# Shaping a helical minibinder against a restriction endonuclease S subunit

The starting design was an 81-residue minibinder with two helices joined by a loop. It lay along a mostly helical face of its target, restriction endonuclease subunit S from Bacteroidales. All structures and effects described here came from a structural model, and are plausible predictions that no experiment has checked.

Target sequence: MNGLPLPKSSEDFPDNPEYECPKSEKDVVIALPYCLYKESFSPLIKDFVTAMSAIRKRIFTSLKNEHTENYEINQLLAYEQPSAYIVANDEYSADTTLTPVLTANKGFVLGYTDEDFGIYQKGECIIFDDFTMDAKYVSFPFKVKSSAIKILTAKLNVNLRFMFEYLSYLGLKSEEHKRHYISEIASLVIELPSKEKQNRIANLMTSLDNKLALEEKVKAKYEDKKQYLLSQMFI

Starting design: MSKKEKKKAFQLAQIAEDVERYFKNNDKAQKELLKAIEKAQKKKGGKKPPSDKELDLAEEFDKETIKTLKKILKKFDEVEN

The predicted pose of the binder on its target:
């Protein structure tokens, strides 16, 4: 056997500066267990998700009090019923090359349809479930499961991604009560920043989502390879 | 370990260092950005949006970190293939 004890936690790990990441292939057998274990990014990854959420909230909190122009939300977003886009057949394919069938209620994509009619192809929109008030930003063609899925699009050349993030900040859905779009949200007055500022904020939010997805992919690959390396060193 | 296995393990150890450095640097930079936003809010009575300069900094930080993440993923792919 290799003879080196496996540390059970970072507190067990010896604080020896001679045990660093290997500098050459020849050193890998001796140094690698200590190099892999001394890392502390498991706690950093958890704290990262929390920090990203906090940064997003603080950006939008500061926008809430900007005094540029005031609009009711119904002046900025057009509300559309989904009837033209509802699937005729409720048996969905798993073939991801077909048209996605959407809901906002648990699982964004229910499946795919080969129906070639009634496809929403007007560009970006916000969909929300009128029953659960879950919402999604969508930039691809789709059909919807039912009439419960309502559609919002931009008016007055407002940035729709920005409006989606603002609506999310306002809290369309809450454990304490549900806000209905027509009766409660559409008439809310908001302070709208300039179009340039809207675009920059929307791009930043999209970039943060992309970055988080890449970080999760890096984490998954590292954990898989860490387990592989440990198994090869102690067999 | 075979010579091939030692080379692969060495490459993965180097990638692990890159991953640790990325997350440590990213966490530090995000905390500094958050502090700067909070300071700007308090100075202006907590009611002003981020300045264009603050947005510029956040955008460049995200761009550079995304570039670094993509490089790390490419290194993983090279070791696997």
């Amino acid at each position: 056997m290799n003879g080196l004890p496996l540390p059970k936690s970072s507190e067990d790990f010896p604080d020896n500066p001679e045990y660093e990441c290997p500098k050459s292939e020849k050193d890998v057998v001796i140094a690698l267990p200590y190099c892999l274990y001394k890392e502390s990014f498991s706690p950093l990854i958890k704290d990262f998700v929390t920090a990203m959420s906090a940064i997003r909230k603080r950006i939008f909190t500061s926008l809430k009090n900007e005094h540029t122009e005031n609009y009711e939300i119904n002046q900025l977003l057009a509300y559309e019923q989904p009837s033209a886009y509802i699937v005729a057949n409720d048996e969905y394919s798993a073939d991801t090359t077909l048209t996605p069938v959407l809901t906002a209620n648990k699982g964004f994509v229910l499946g795919y349809t080969d129906e070639d009619f009634g496809i929403y192809q007007k560009g970006e929109c916000i969909i929300f479930d009128d029953f659960t008030m879950d919402a999604k930003y969508v930039s691809f063609p789709f059909k919807v499961k039912s009439s419960a899925i309502k559609i919002l699009t931009a008016k007055l050349n407002v940035n729709l991604r920005f409006m989606f993030e603002y609506l999310s900040y306002l809290g369309l859905k809450s454990e304490e009560h549900k806000r209905h779009y027509i009766s409660e949200i559409a008439s809310l007055v908001i302070e709208l920043p300039s179009k340039e500022k809207q675009n920059r904020i929307a791009n930043l939010m999209t970039s943060l989502d992309n970055k988080l997805a890449l970080e999760e992919k890096v984490k998954a690959k590292y954990e898989d390879k860490k387990q592989y390396l440990l198994s090869q060193m102690f067999i | 370990m075979s010579k091939k296995e030692k080379k692969k393990a060495f490459q993965l150890a180097q990638i692990a260092e890159d991953v640790e450095r990325y997350f440590k640097n990213n966490d530090k930079a995000q905390k500094e950005l958050l502090k700067a936003i909070e300071k700007a809010q308090k100075k202006k009575g907590g009611k002003k949006p981020p300045s264009d300069k603050e947005l510029d900094l956040a955008e460049e930080f995200d761009k550079e970190t995304i570039k670094t993440l993509k490089k790390i993923l490419k290194k993983f792919d090279e070791v696997e293939n």

The binder's first helix ran from the target's P22 and V28, past F41 and L44, to I55 and R58. Its second helix returned along the target's long C-terminal helix, setting nonpolar side chains against L204, L214 and V218 and acidic ones against K197, R200, K211, K221 and K225. Each variant was compared with the parent sequence, meaning the best design up to that point.

## Around the target's K211

The first variant changed N to E at position 26 and A to E at position 58, and scored below the parent sequence. In the first helix, N26 had hydrogen-bonded to the target's K211 and E215, whereas E26 only grazed K211. In the second, A58 had rested on the target's L204, but the binder took a different pose that put E58 against V218. A charge beside L204 may have been unwelcome, as may an acid near E215. Neither mutation was kept.

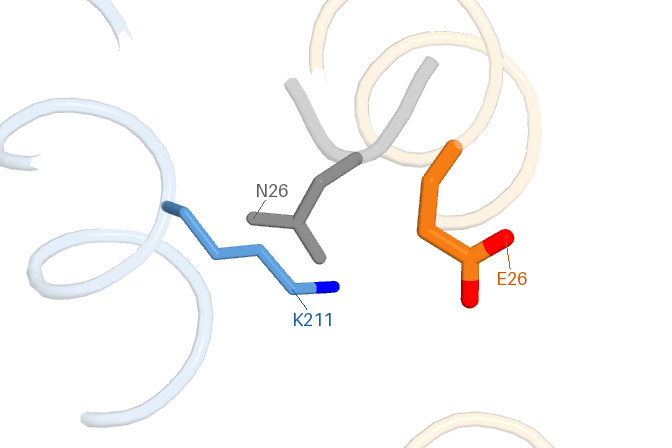
N to E at position 26 near the target's K211, with the old binder laid onto the new pose, the old side chain gray, the new one orange and target residues blue. Only one of the repeated predictions is pictured each time, with dashes for its possible hydrogen bonds; the text goes by what most predictions agree on, which may be fewer bonds.

With N to S at position 26 and E to D at position 80, predicted affinity was essentially unchanged, and the parent sequence stayed. The short serine lost the hydrogen bonds to the target's K211 and E215. At the binder's C-terminal end, D80 kept the salt bridge to the target's K225 but not to K221. The lost links seemed dispensable.

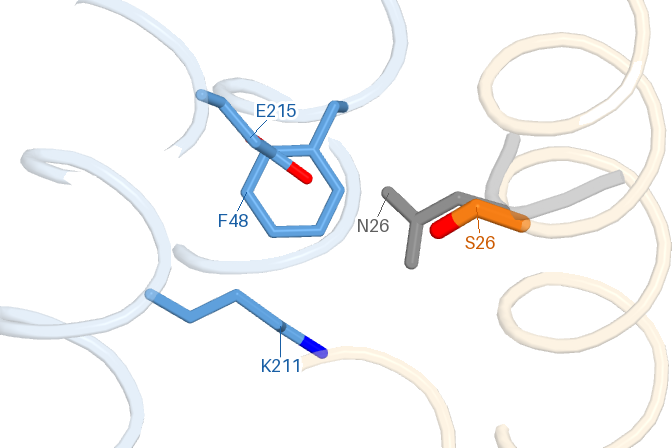
N to S at position 26, with the target's F48, K211 and E215.

Changing I to R at position 66, in the second helix, scored level with the parent sequence and was not adopted. Isoleucine had touched the target's K211 and L214. Arginine gave up L214 and hydrogen-bonded to the backbone of S207, while the binder's D62 lost its salt bridge to K211. Gains and losses may have cancelled.

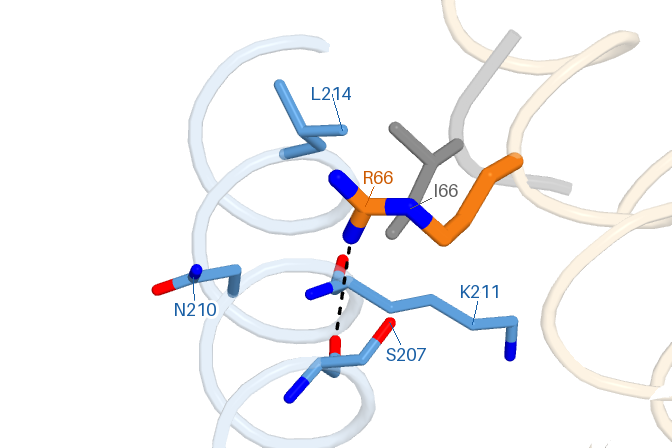
I to R at position 66, with the target's S207, N210, K211 and L214.

## Between the target's L36 and Y222

The next variant combined A to F at position 16 with T to A at position 65, and was expected to enhance affinity. A16, in the first helix, had reached only the target's Y222. The phenylalanine ring also met L36, K225, K226 and L229, apparently filling a space lined by nonpolar side chains and lysine stems. A65 stayed against the target's K211 without threonine's hydrogen bond. The ring was the likelier source of the gain, though it was not tested alone. Both mutations entered the parent sequence.

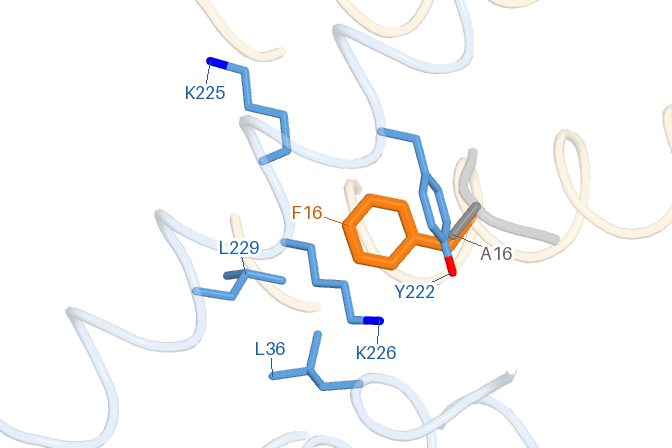
A to F at position 16, with the target's L36, Y222, K225, K226 and L229.

## The target's helix from L44 to R58

On its own, D to H at position 27 scored above the parent sequence and was carried forward. Midway along the first helix, aspartate had simply leaned on the target's L44. Histidine kept that contact, added F48, and hydrogen-bonded to E215 and the L44 backbone. With the target's D47 and E215 nearby, replacing a negative charge with a ring that can donate hydrogen bonds probably suited this patch.

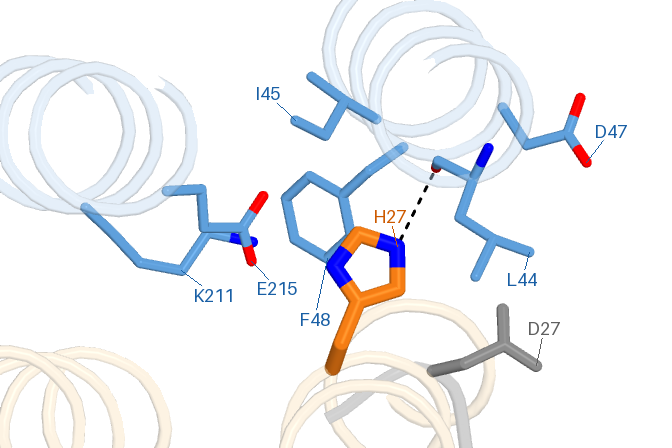
D to H at position 27, with the target's L44, D47, F48 and E215.

Three mutations came together next: Q to M at position 30, I to L at position 37 and P to T at position 49. They were expected to enhance affinity, and all joined the parent sequence. Q30 had touched only the target's F48, while the flexible, nonpolar methionine spread across D47, F48 and A51. L37 kept the target's I55 and added R58. In the binder's loop, T49 retained the target's E66 but let go of S62 and N65. Fuller packing along the first helix may have helped, but the pose also shifted, and no single mutation could be credited.

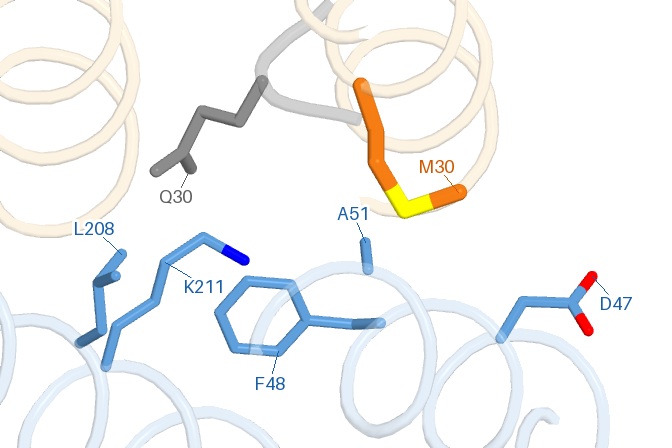
Q to M at position 30, with the target's D47, F48 and A51.

A variant with E to L at position 38, Q to T at position 41 and L to W at position 73 scored about the same as the parent sequence and was set aside. Late in the first helix, L38 still touched the target's R58 but could not form a salt bridge, and T41 preserved the hydrogen bond to that arginine. In the second helix, W73 added the target's K221 to leucine's contacts with K217 and V218. The extra bulk brought no net benefit in this combination.

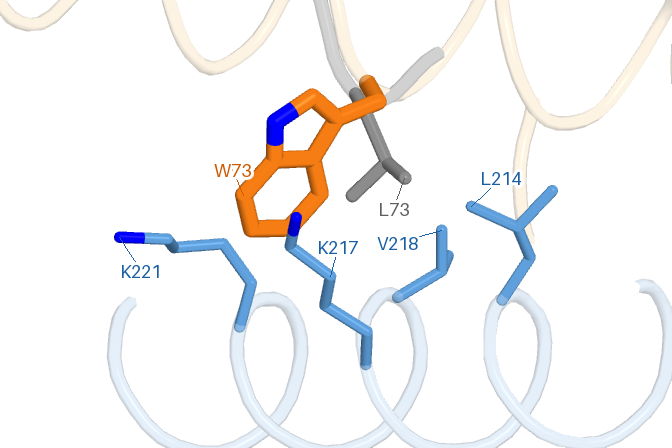
L to W at position 73, with the target's L214, K217, V218 and K221.

## Near the target's P22 and E66

Predicted affinity held steady with A to N at position 13, so alanine remained. Asparagine kept the contact with the target's P22 and reached L32, while the binder's K6 left V28 and its K24 lost a salt bridge to D15. The site had room for a larger residue, though a polar amide probably gained little from those nonpolar neighbours.

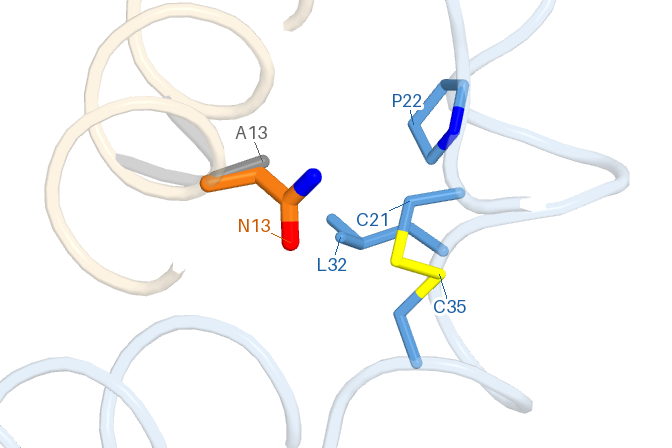
A to N at position 13, with the target's C21, P22, L32 and C35.

Early in the second helix, P to K at position 50 and D to Y at position 56 together scored neither above nor below the parent sequence, which was retained. Proline had only skimmed the target's S62 and E66, whereas K50 settled against S62 and bonded to E66 through its backbone. Y56 gave up aspartate's salt bridge and hardly met the target's R200. One change may have offset the other.

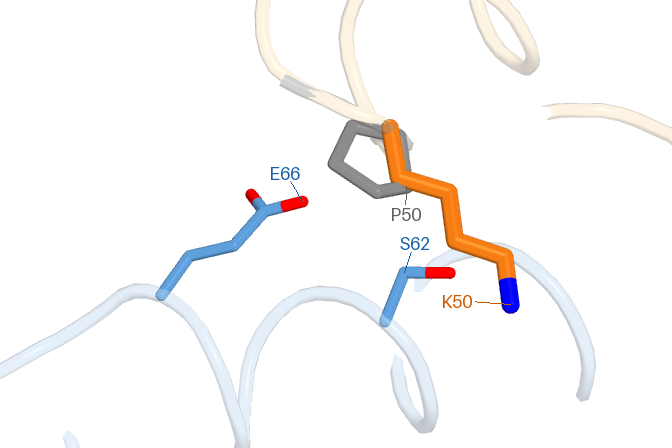
P to K at position 50, with the target's S62 and E66.

## The surface spanning F41, F48 and Y222

Another variant carried V to R at position 19, M to H at position 30 and F to D at position 76. It scored far below the parent sequence and was dropped. V19 had nestled among the target's F41, V218 and Y222, but arginine made only glancing contact with F41 and V218. F76 had covered the target's K221, Y222 and K225, and aspartate lost nearly all of this despite the attractive lysines. H30 kept the target's F48 and A51, lost D47 and hydrogen-bonded to K211. Putting charges in place of nonpolar packing at 19 and 76 was the likeliest cause, although the effects were not separated.

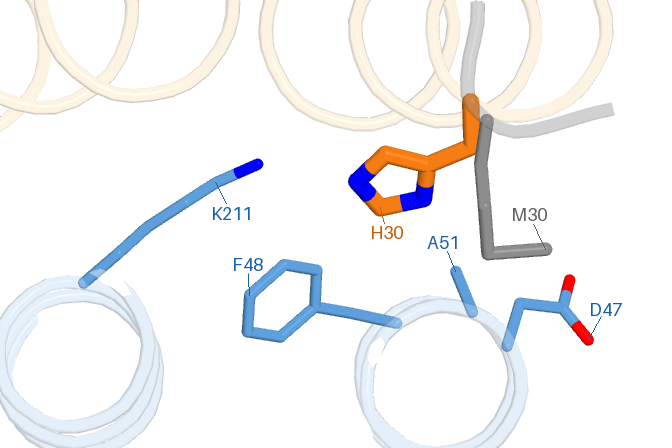
M to H at position 30, with the target's D47, F48, A51 and K211.

Pairing E to L at position 20 with L to I at position 69 left expected affinity much as it was, and neither was kept. Glutamate had touched the target's F41 and hydrogen-bonded to Y222, while leucine lay against Y37 and F41, trading a polar link for packing. I69 met the same target residues as leucine had, L214, E215 and V218, as befits a conservative swap.

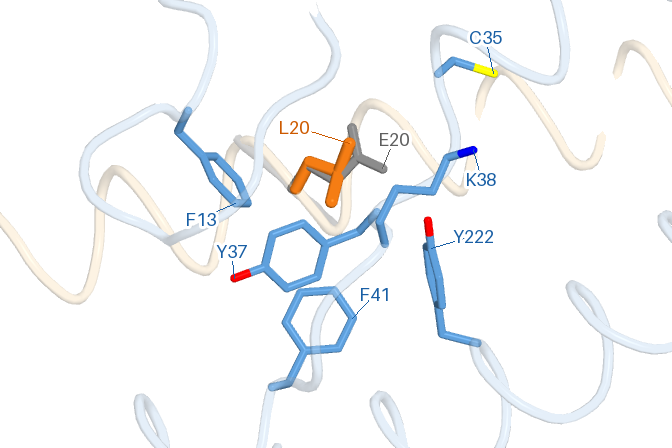
E to L at position 20, with the target's Y37, F41 and Y222.

F to H at position 16, made alongside E to P at position 80, was expected to reduce affinity, so the parent sequence stood. The pose shifted, and the more polar histidine left the target's L36, K225, K226 and L229 for Y34, K38 and F41, keeping only Y222. P80 lost the salt bridges to the target's K221 and K225. The result fitted a preference for a nonpolar ring at 16, though proline could also have disturbed the end of the helix.

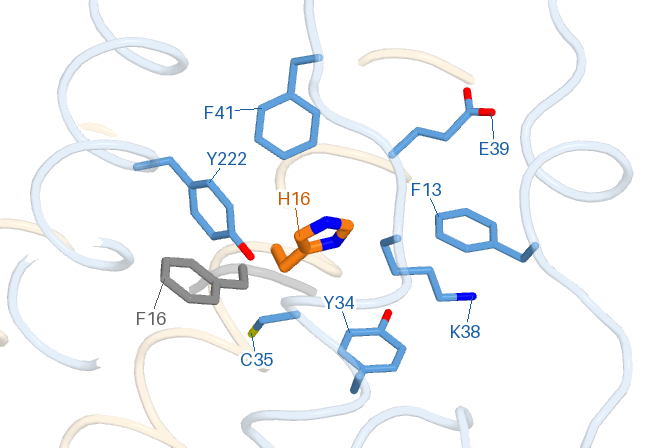
F to H at position 16, with the target's Y34, K38, F41 and Y222.

## Beside the target's K221 and Y222

The single mutation D to N at position 77 scored on a par with the parent sequence and was not taken up. Removing the charge broke the salt bridge to the target's K221 and left only faint contact. That ion pair apparently contributed little, as is common where water competes for the charges.

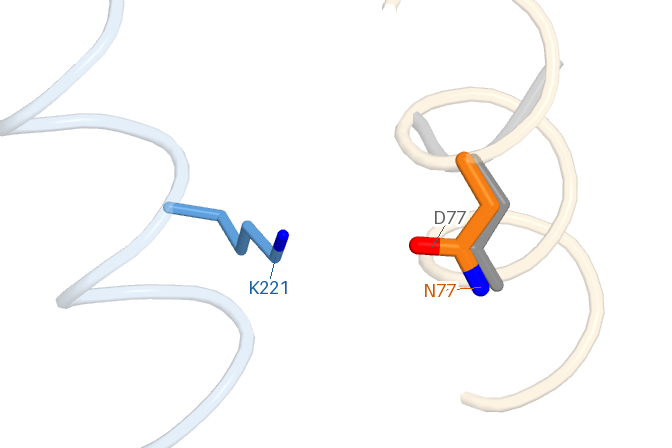
D to N at position 77, with the target's K221.

For E to R at position 20, N to H at position 26 and E to A at position 80, the prediction was again no real change in affinity, and the parent sequence remained. Despite its reversed charge, R20 still hydrogen-bonded to the target's Y222, and also to Y37. H26 kept a bond to the target's K211, lost E215 and gained F48. A80 had no lasting contact, further suggesting that the terminal salt bridges were optional.

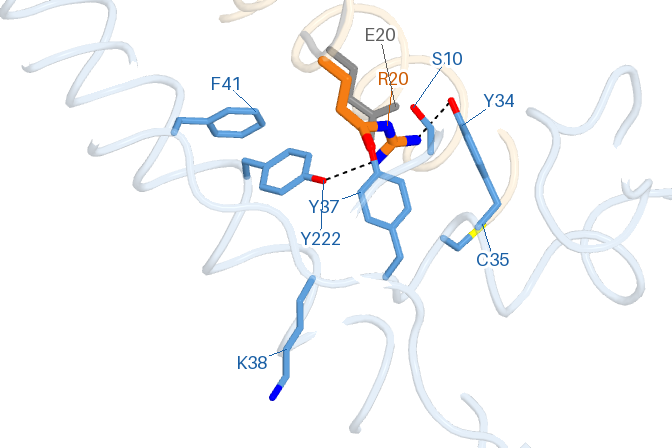
E to R at position 20, with the target's Y37, F41 and Y222.

A variant with E to F at position 20 and L to F at position 73 roughly matched the parent sequence and went no further. F20 sat among the target's Y19, F41 and Y222 without glutamate's hydrogen bond, and F73 touched K217 and V218 just as leucine had. Aromatic rings were thus accommodated here without any evident reward.

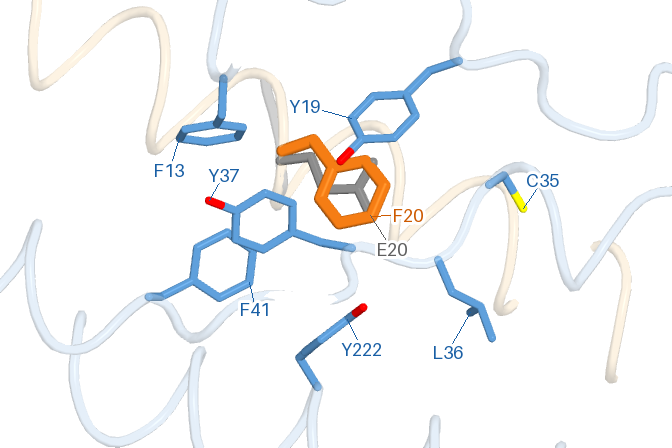
E to F at position 20, with the target's Y19, F41 and Y222.

## Around the target's D47

Changing H to D at position 27, M to Q at position 30 and T to P at position 49 restored the starting residues there, and scored below the parent sequence. H27, which by then hydrogen-bonded to the target's D47, gave way to an aspartate that placed like charges close together. Q30 touched only the target's F48, losing D47 and A51, while P49 regained S62. Repulsion and thinner packing plausibly explained the drop, consistent with the earlier gain from histidine alone. The reversions were discarded.

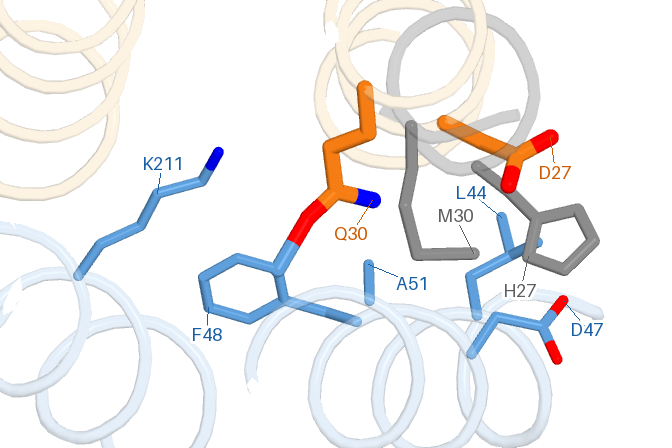
H to D at position 27 and M to Q at position 30, with the target's L44, D47, F48 and A51.

## What the target wants from a binder

The best design carried F16, H27, M30, L37, T49 and A65. It scored far above the starting design, with a confidently predicted interface.

Final design: MSKKEKKKAFQLAQIFEDVERYFKNNHKAMKELLKALEKAQKKKGGKKTPSDKELDLAEEFDKEAIKTLKKILKKFDEVEN

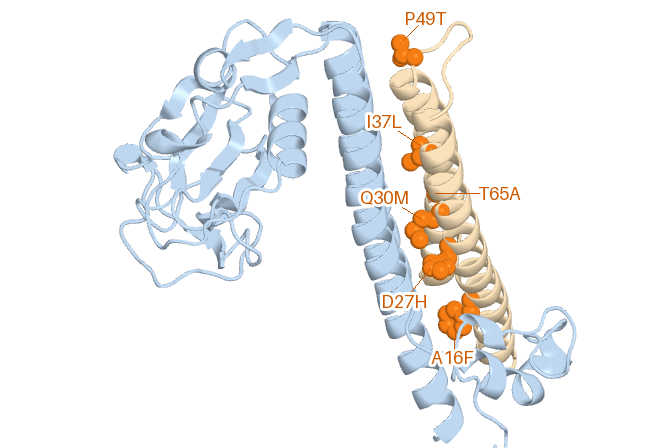
The whole final complex, with the target pale blue, the binder pale orange and side chains that differ from the start as orange spheres.

The predictions favored nonpolar packing around the target's F41, V218 and Y222: a phenylalanine at binder position 16 reaching L36 and L229, a compact hydrophobic residue at 19 and an aromatic ring at 76. Near the target's L44, D47 and F48, they favored histidine at 27, the only gain traced to a single mutation, and a flexible nonpolar residue at 30. L37, T49 and A65 arrived in improved variants, but their own contributions remained unknown.

Binder positions 20 and 73 accepted varied side chains, and individual salt bridges from 38, 56, 77 and 80 appeared expendable. The predictions argued against an acid at 27 and, from combined mutations only, against histidine at 16 and charges at 19, 58 or 76. Overall, they favored covering the target's nonpolar surface while keeping negative charge away from its D47.